Researcher: The target is phycobilisome degradation protein NblA from Nostoc.

Target sequence: MNEYDYLRAFVMERFDSEVTTEVDPLHDQHKLLLLQKNYLEAARLETLRDRILQELYIKRARAEEIINWLSLDNQLRRECTT

Starting antibody Fv, numbered sequentially along each chain: VH: EVQLQQSGAELVRPGALVKLSCKASGFTFAIHSMHWVKQRPEQGLEWIGRIFPLTGNTIYDPKFQGKASITADTSSNTAYLQLSSLTSEDTAVYYCARINKPSYGYALDYWGQGTSVTVSS VL: DIQMTQSPASLSVSVGETVTITCRASENIYNELAWYQQKQGKSPQLLVYAASNLADGVPSRFSGSGSGTQYSLKINSLQSEDFGNYYCQHFIRSPTYTFGGGTKLEIK

All structures and binding effects here are computed, not measured.

What does light-chain I92→R in CDR-L3 do?

Modeller: Predicted affinity is lower, so I92 stays. Neither this design nor the starting one settles reliably on the target, leaving no contacts to explain the drop.

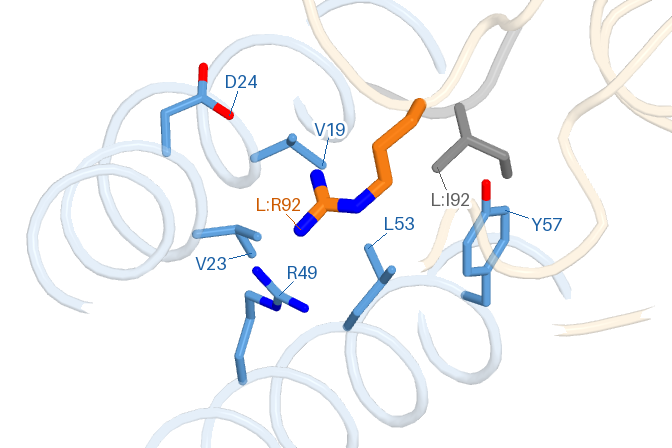
Light-chain I92→R with target V19, D24, L53 and Y57, showing the old side chain in gray, the new in orange and target residues in blue. Here and below, any dashes link polar atoms that lie close in one sampled model; the text follows the consensus of the predictions, so the two can differ.

Researcher: And light-chain Y97→R, in the same loop?

Modeller: Predicted affinity is much higher, making this the best design so far. The antibody now has a credible placement, but the arginine makes no consistent contact with the target, so its contacts don't explain the gain.

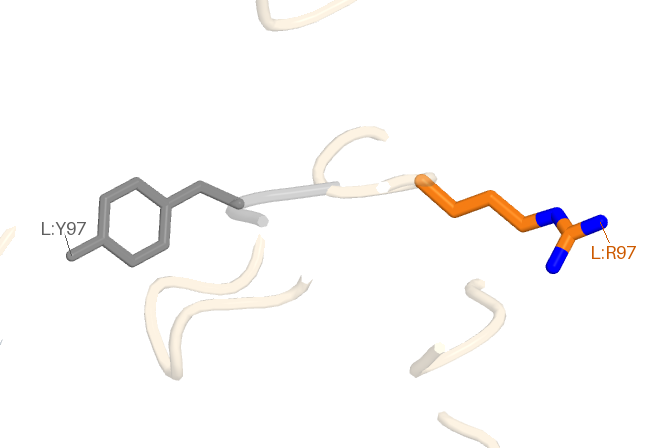
Light-chain Y97→R, with the old binder laid onto the new pose and no target residue near enough to draw.

Researcher: What about heavy-chain P102→G + S103→G in CDR-H3?

Modeller: That design is inferior by the score and is dropped. Proline rests against target R8 and A9, whereas G102 only grazes target M12 and E64. Position 103 trades a light touch on target R8 for a backbone hydrogen bond to E64, and heavy-chain I99 gains contact with M12. Two glycines may leave the loop too flexible, though neither swap is isolated.

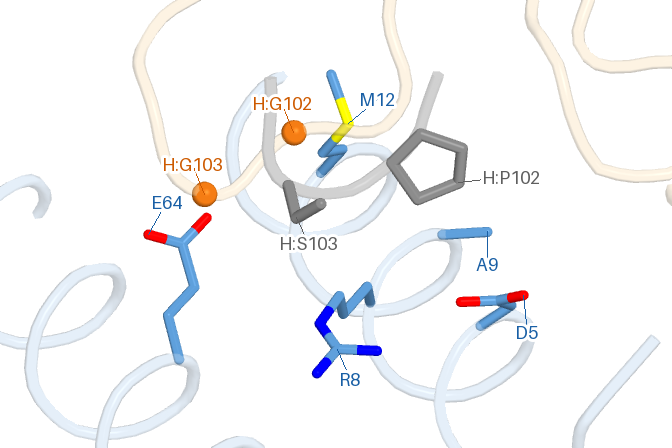
Heavy-chain P102→G + S103→G with target R8, A9, M12 and E64.

Researcher: How does light-chain E27→Y + I29→W in CDR-L1 fare?

Modeller: It has higher predicted affinity, and both swaps carry forward. Glutamate hydrogen-bonds to target H27 and forms a salt bridge with R49, but sits near the like-charged D50. Tyrosine instead lies against target H27, R49 and L53, plausibly adding contact while removing repulsion. Position 29 only brushes target Y57 either way. The gain belongs to the pair.

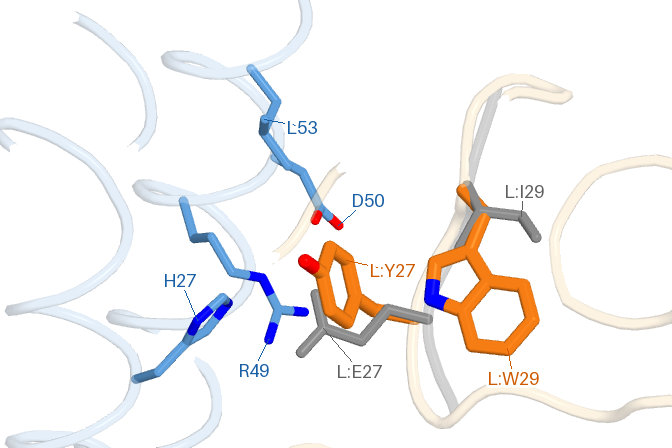
Light-chain E27→Y + I29→W with target H27, R49, D50 and L53.

Researcher: What happens with heavy-chain S103→F?

Modeller: This is superior by the score and becomes the best design so far. Serine just reaches target R8, M12 and E64. Phenylalanine presses against all three, plus V11 and I67. Its ring probably covers a nonpolar patch, including the carbon stems of the charged residues, that serine is too small to fill.

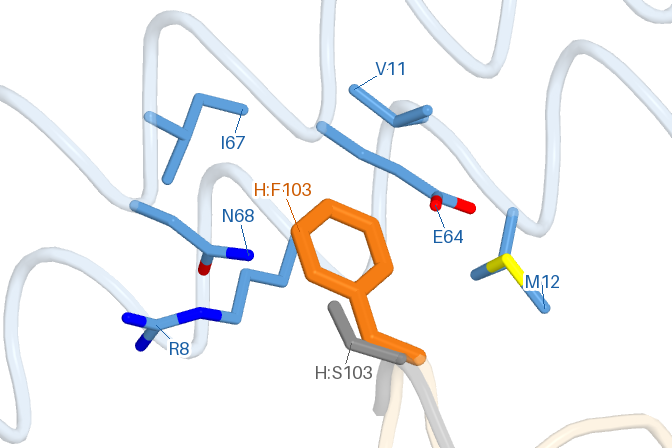
Heavy-chain S103→F with target R8, V11, M12, E64 and I67.

Researcher: And heavy-chain K101→M + P102→N?

Modeller: Predicted affinity is far lower, so the pair is discarded. Methionine takes over proline's contacts with target R8 and A9, while asparagine, like the original lysine, has no stable partner. Heavy-chain T28 and I31 pick up target M1, but T28 leaves target Y6 and heavy-chain I59 leaves target T20, suggesting a wider shift.

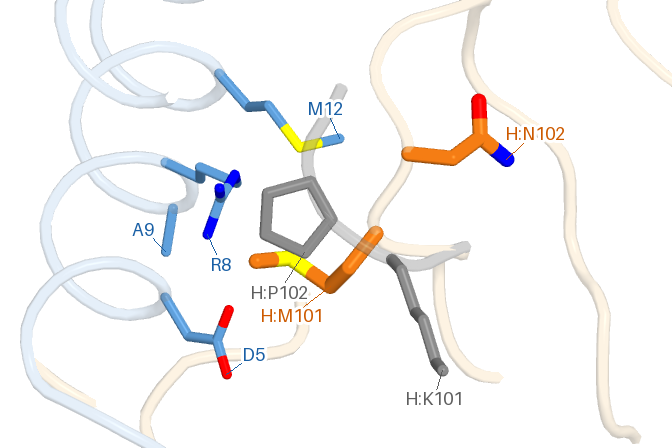
Heavy-chain K101→M + P102→N with target D5, R8, A9 and M12, the old binder laid onto the new pose.

Researcher: What about heavy-chain N57→R + P102→N?

Modeller: By the score it is greatly inferior, and neither swap stays. In CDR-H2, N57 hydrogen-bonds to target E13 and S17; arginine forms a salt bridge with E13 and leans on S17. Position 102 gives up target R8 and A9, and heavy-chain T28, F52 and I59 lose contacts too. The arginine's own effect can't be separated out.

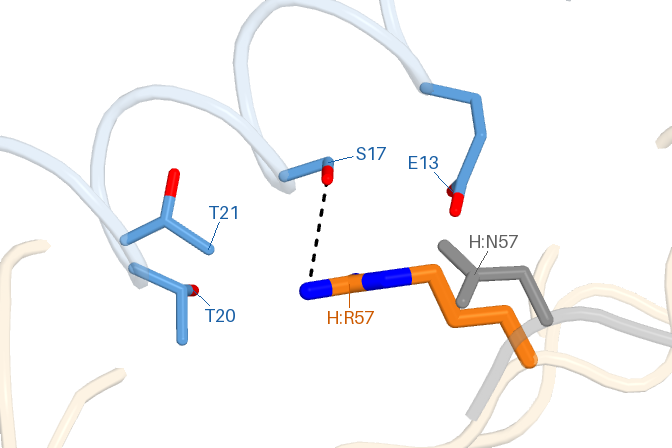
Heavy-chain N57→R with target E13, S17, T20 and T21.

Researcher: And heavy-chain P102→N + light-chain I92→V?

Modeller: Predicted affinity is much lower, and the pair is set aside. Valine keeps isoleucine's contact with target F15 and adds V19, but N102 only skims target M12. Heavy-chain K101 gains a salt bridge to target D5, while heavy-chain T28 loses target Y6 and N57 its bond to target S17.

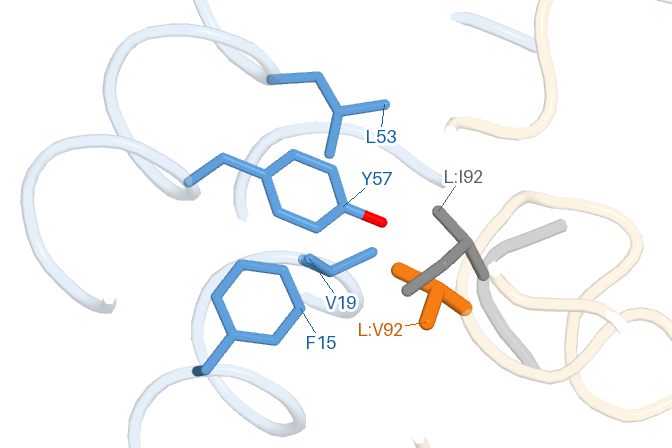
Light-chain I92→V with target F15, V19, L53 and Y57.

Researcher: What does heavy-chain P102→N do alone?

Modeller: It is far inferior by the score, so proline stays. Contact with target R8 and A9 gives way to a faint touch on M12. Heavy-chain L54 also loses target Y6, and N57 its bond to target S17. Proline's ring probably both fits this helix surface and holds the loop in shape. This swap could account for the large drops in the preceding pairs.

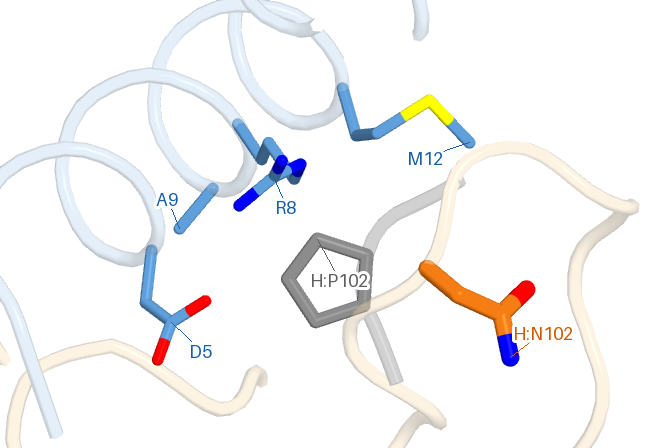
Heavy-chain P102→N with target D5, R8, A9 and M12.

Researcher: And heavy-chain K101→M by itself?

Modeller: Predicted affinity is lower, and lysine is retained. Neither side chain engages the target consistently, so the effect may be indirect. Heavy-chain P102 loses target A9, N57 loses its bond to target S17, and T28 moves from target Y6 to M1.

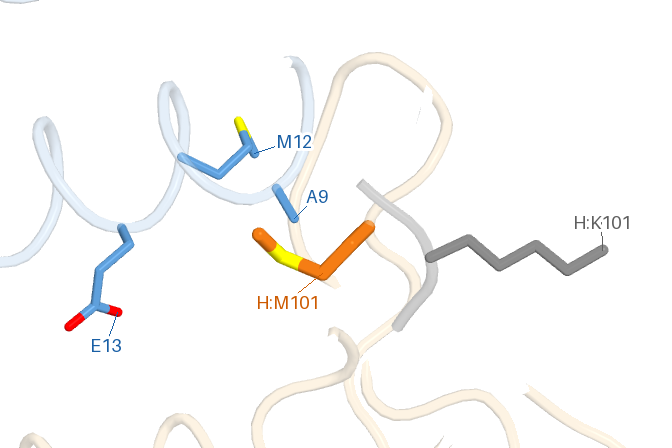
Heavy-chain K101→M with target A9, M12 and E13.

Researcher: How about heavy-chain P102→D?

Modeller: The design is much inferior by the score and is dropped. Like asparagine, aspartate abandons target R8 and A9 and scarcely reaches M12. Heavy-chain K101 gains a salt bridge to target D5, but N57 loses its bonds to target E13 and S17. Since neutral asparagine also fares badly, the missing proline is a likelier cause than the charge.

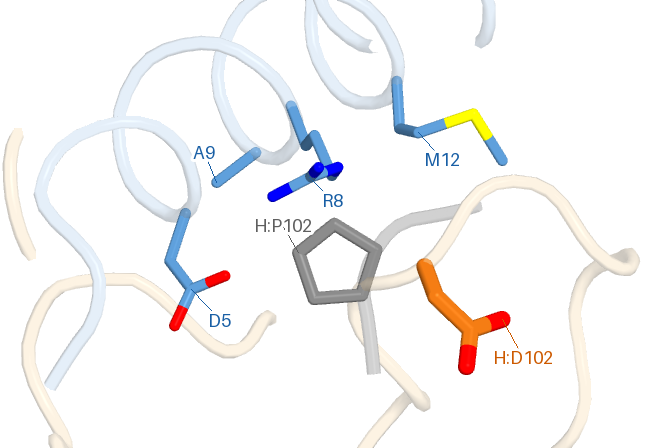
Heavy-chain P102→D with target D5, R8, A9 and M12.

Researcher: And heavy-chain P102→N + light-chain Y27→E?

Modeller: Predicted affinity is far lower, so both are discarded. N102 again lets go of target R8 and A9. Glutamate keeps the hydrogen bond to target H27 and replaces ring contact with a salt bridge to R49. Because P102→N alone already costs heavily, this says little about position 27.

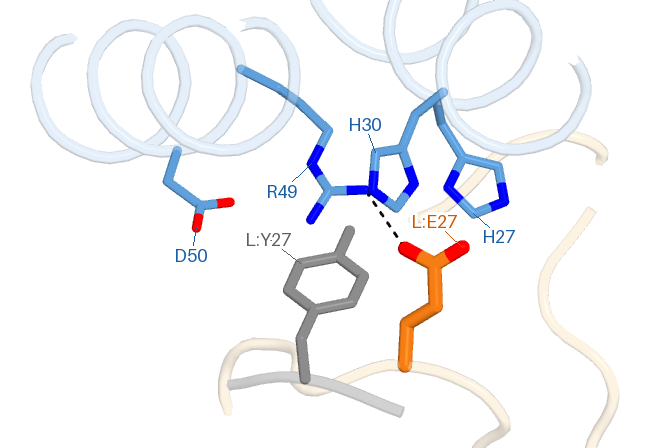
Light-chain Y27→E with target H27, H30, R49 and D50.

Researcher: What about light-chain I92→V alone?

Modeller: Predicted affinity is about the same, and isoleucine stays. The contact moves from target F15 to L53 and Y57, apparently exchanging one hydrophobic surface for a comparable one.

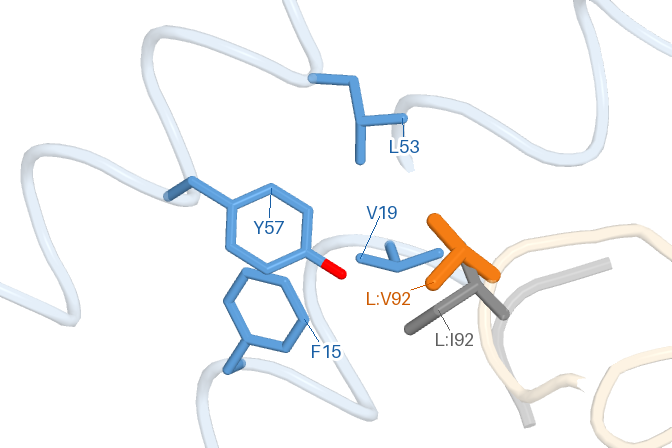
Light-chain I92→V with target F15, V19, L53 and Y57.

Researcher: And its neighbour, light-chain R93→Y?

Modeller: The two are roughly level by the score, so arginine remains. Both side chains lie against target H27, suggesting that this contact doesn't need a positive charge.

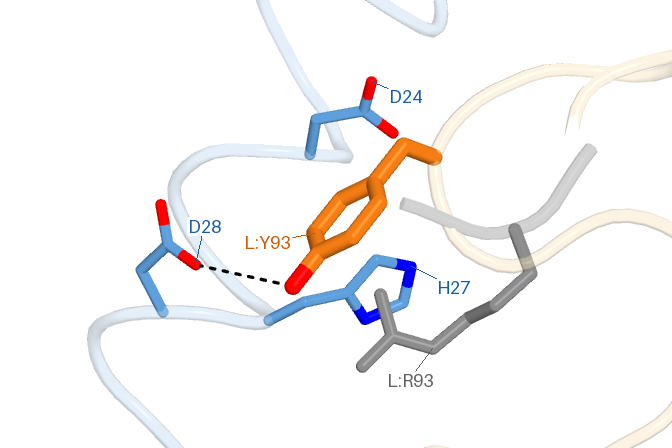
Light-chain R93→Y with target D24, H27 and D28.

Researcher: What does light-chain F91→D in CDR-L3 do?

Modeller: Predicted affinity is much lower, and the swap is dropped. Phenylalanine only grazes target D16, yet with aspartate the antibody's placement becomes uncertain. So slight a contact doesn't explain that. The ring may support the loop, or the new acid may repel D16.

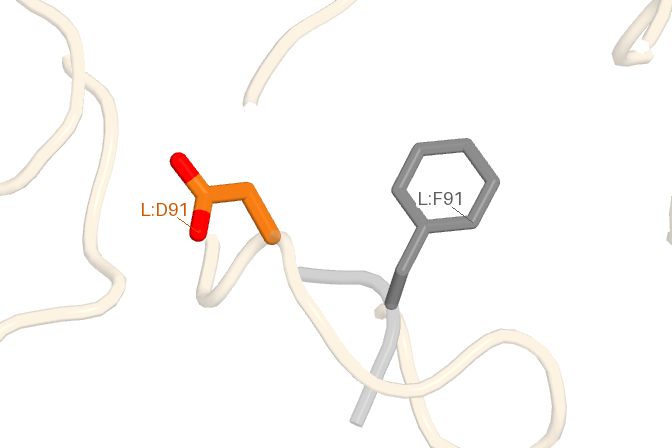
Light-chain F91→D, with no target residue near enough to draw.

Researcher: How does heavy-chain Y106→F in CDR-H3 compare?

Modeller: Predicted affinity is essentially unchanged, and tyrosine stays. Removing the hydroxyl loses a hydrogen bond to the backbone of target M12, but the ring still meets M12 and F15 and adds D16. Heavy-chain F103 slips off target I67. The ring seems to matter more than the hydroxyl.

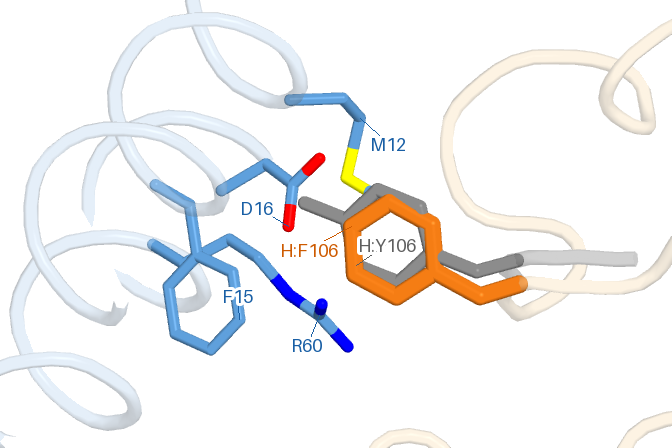
Heavy-chain Y106→F with target M12, F15, D16 and R60.

Researcher: And heavy-chain F52→H in CDR-H2?

Modeller: It is far inferior by the score, so phenylalanine stays. F52 sits against target A9, F10 and E13, whereas the histidine design has no dependable placement. A smaller, more polar ring probably suits this largely nonpolar spot poorly.

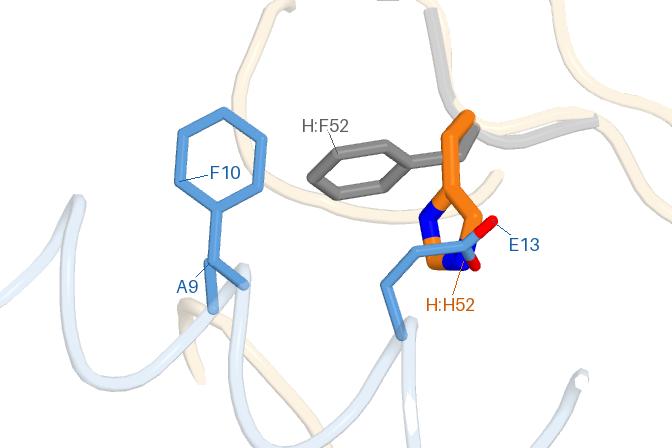
Heavy-chain F52→H with target A9, F10 and E13, the variant laid onto the earlier design's pose.

Researcher: Which design is best overall?

Modeller: The one carrying light-chain Y97→R + E27→Y + I29→W and heavy-chain S103→F. Its predicted affinity is far higher than the start's, though confidence in its interface is only moderate.

Final sequence: VH: EVQLQQSGAELVRPGALVKLSCKASGFTFAIHSMHWVKQRPEQGLEWIGRIFPLTGNTIYDPKFQGKASITADTSSNTAYLQLSSLTSEDTAVYYCARINKPFYGYALDYWGQGTSVTVSS VL: DIQMTQSPASLSVSVGETVTITCRASYNWYNELAWYQQKQGKSPQLLVYAASNLADGVPSRFSGSGSGTQYSLKINSLQSEDFGNYYCQHFIRSPTRTFGGGTKLEIK

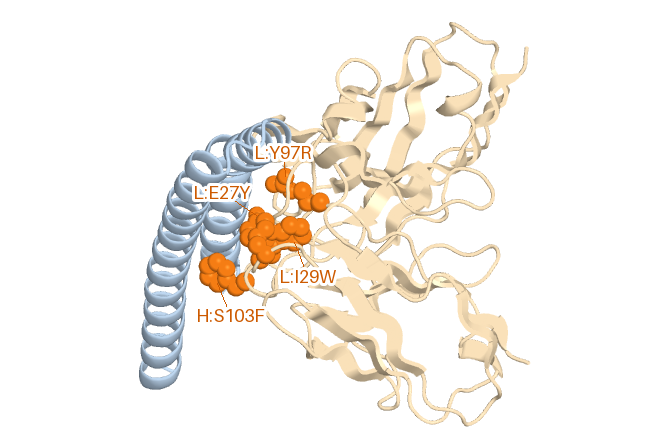
The final complex, with the target pale blue, the binder pale orange and side chains that differ from the start as orange spheres.

Researcher: What does this target want from a binder?

Modeller: The predictions favor nonpolar rings along the target helix from R8 to F15. On the heavy chain, that means F52 against target A9 and F10, P102 against R8 and A9, F103 across V11, M12 and I67, and tyrosine or phenylalanine at 106 beside M12 and F15.

Polar partners meet the same helix's acids. Heavy-chain R50 forms salt bridges with target E13 and D16, and heavy-chain N57 hydrogen-bonds to target E13 and S17. In this design light-chain R97 also pairs with target D16, which may explain its benefit.

Elsewhere on the light chain, Y27 and W29 are favored together, with the tyrosine against target H27 and R49. Position 92 accepts isoleucine or valine, and 93 arginine or tyrosine.

The predictions argue against replacing heavy-chain P102 with asparagine or aspartate, putting glycines at both 102 and 103, or making heavy-chain F52 or light-chain F91 polar. They also favor keeping heavy-chain K101 over methionine, since even a residue with little direct contact can affect the modelled fit.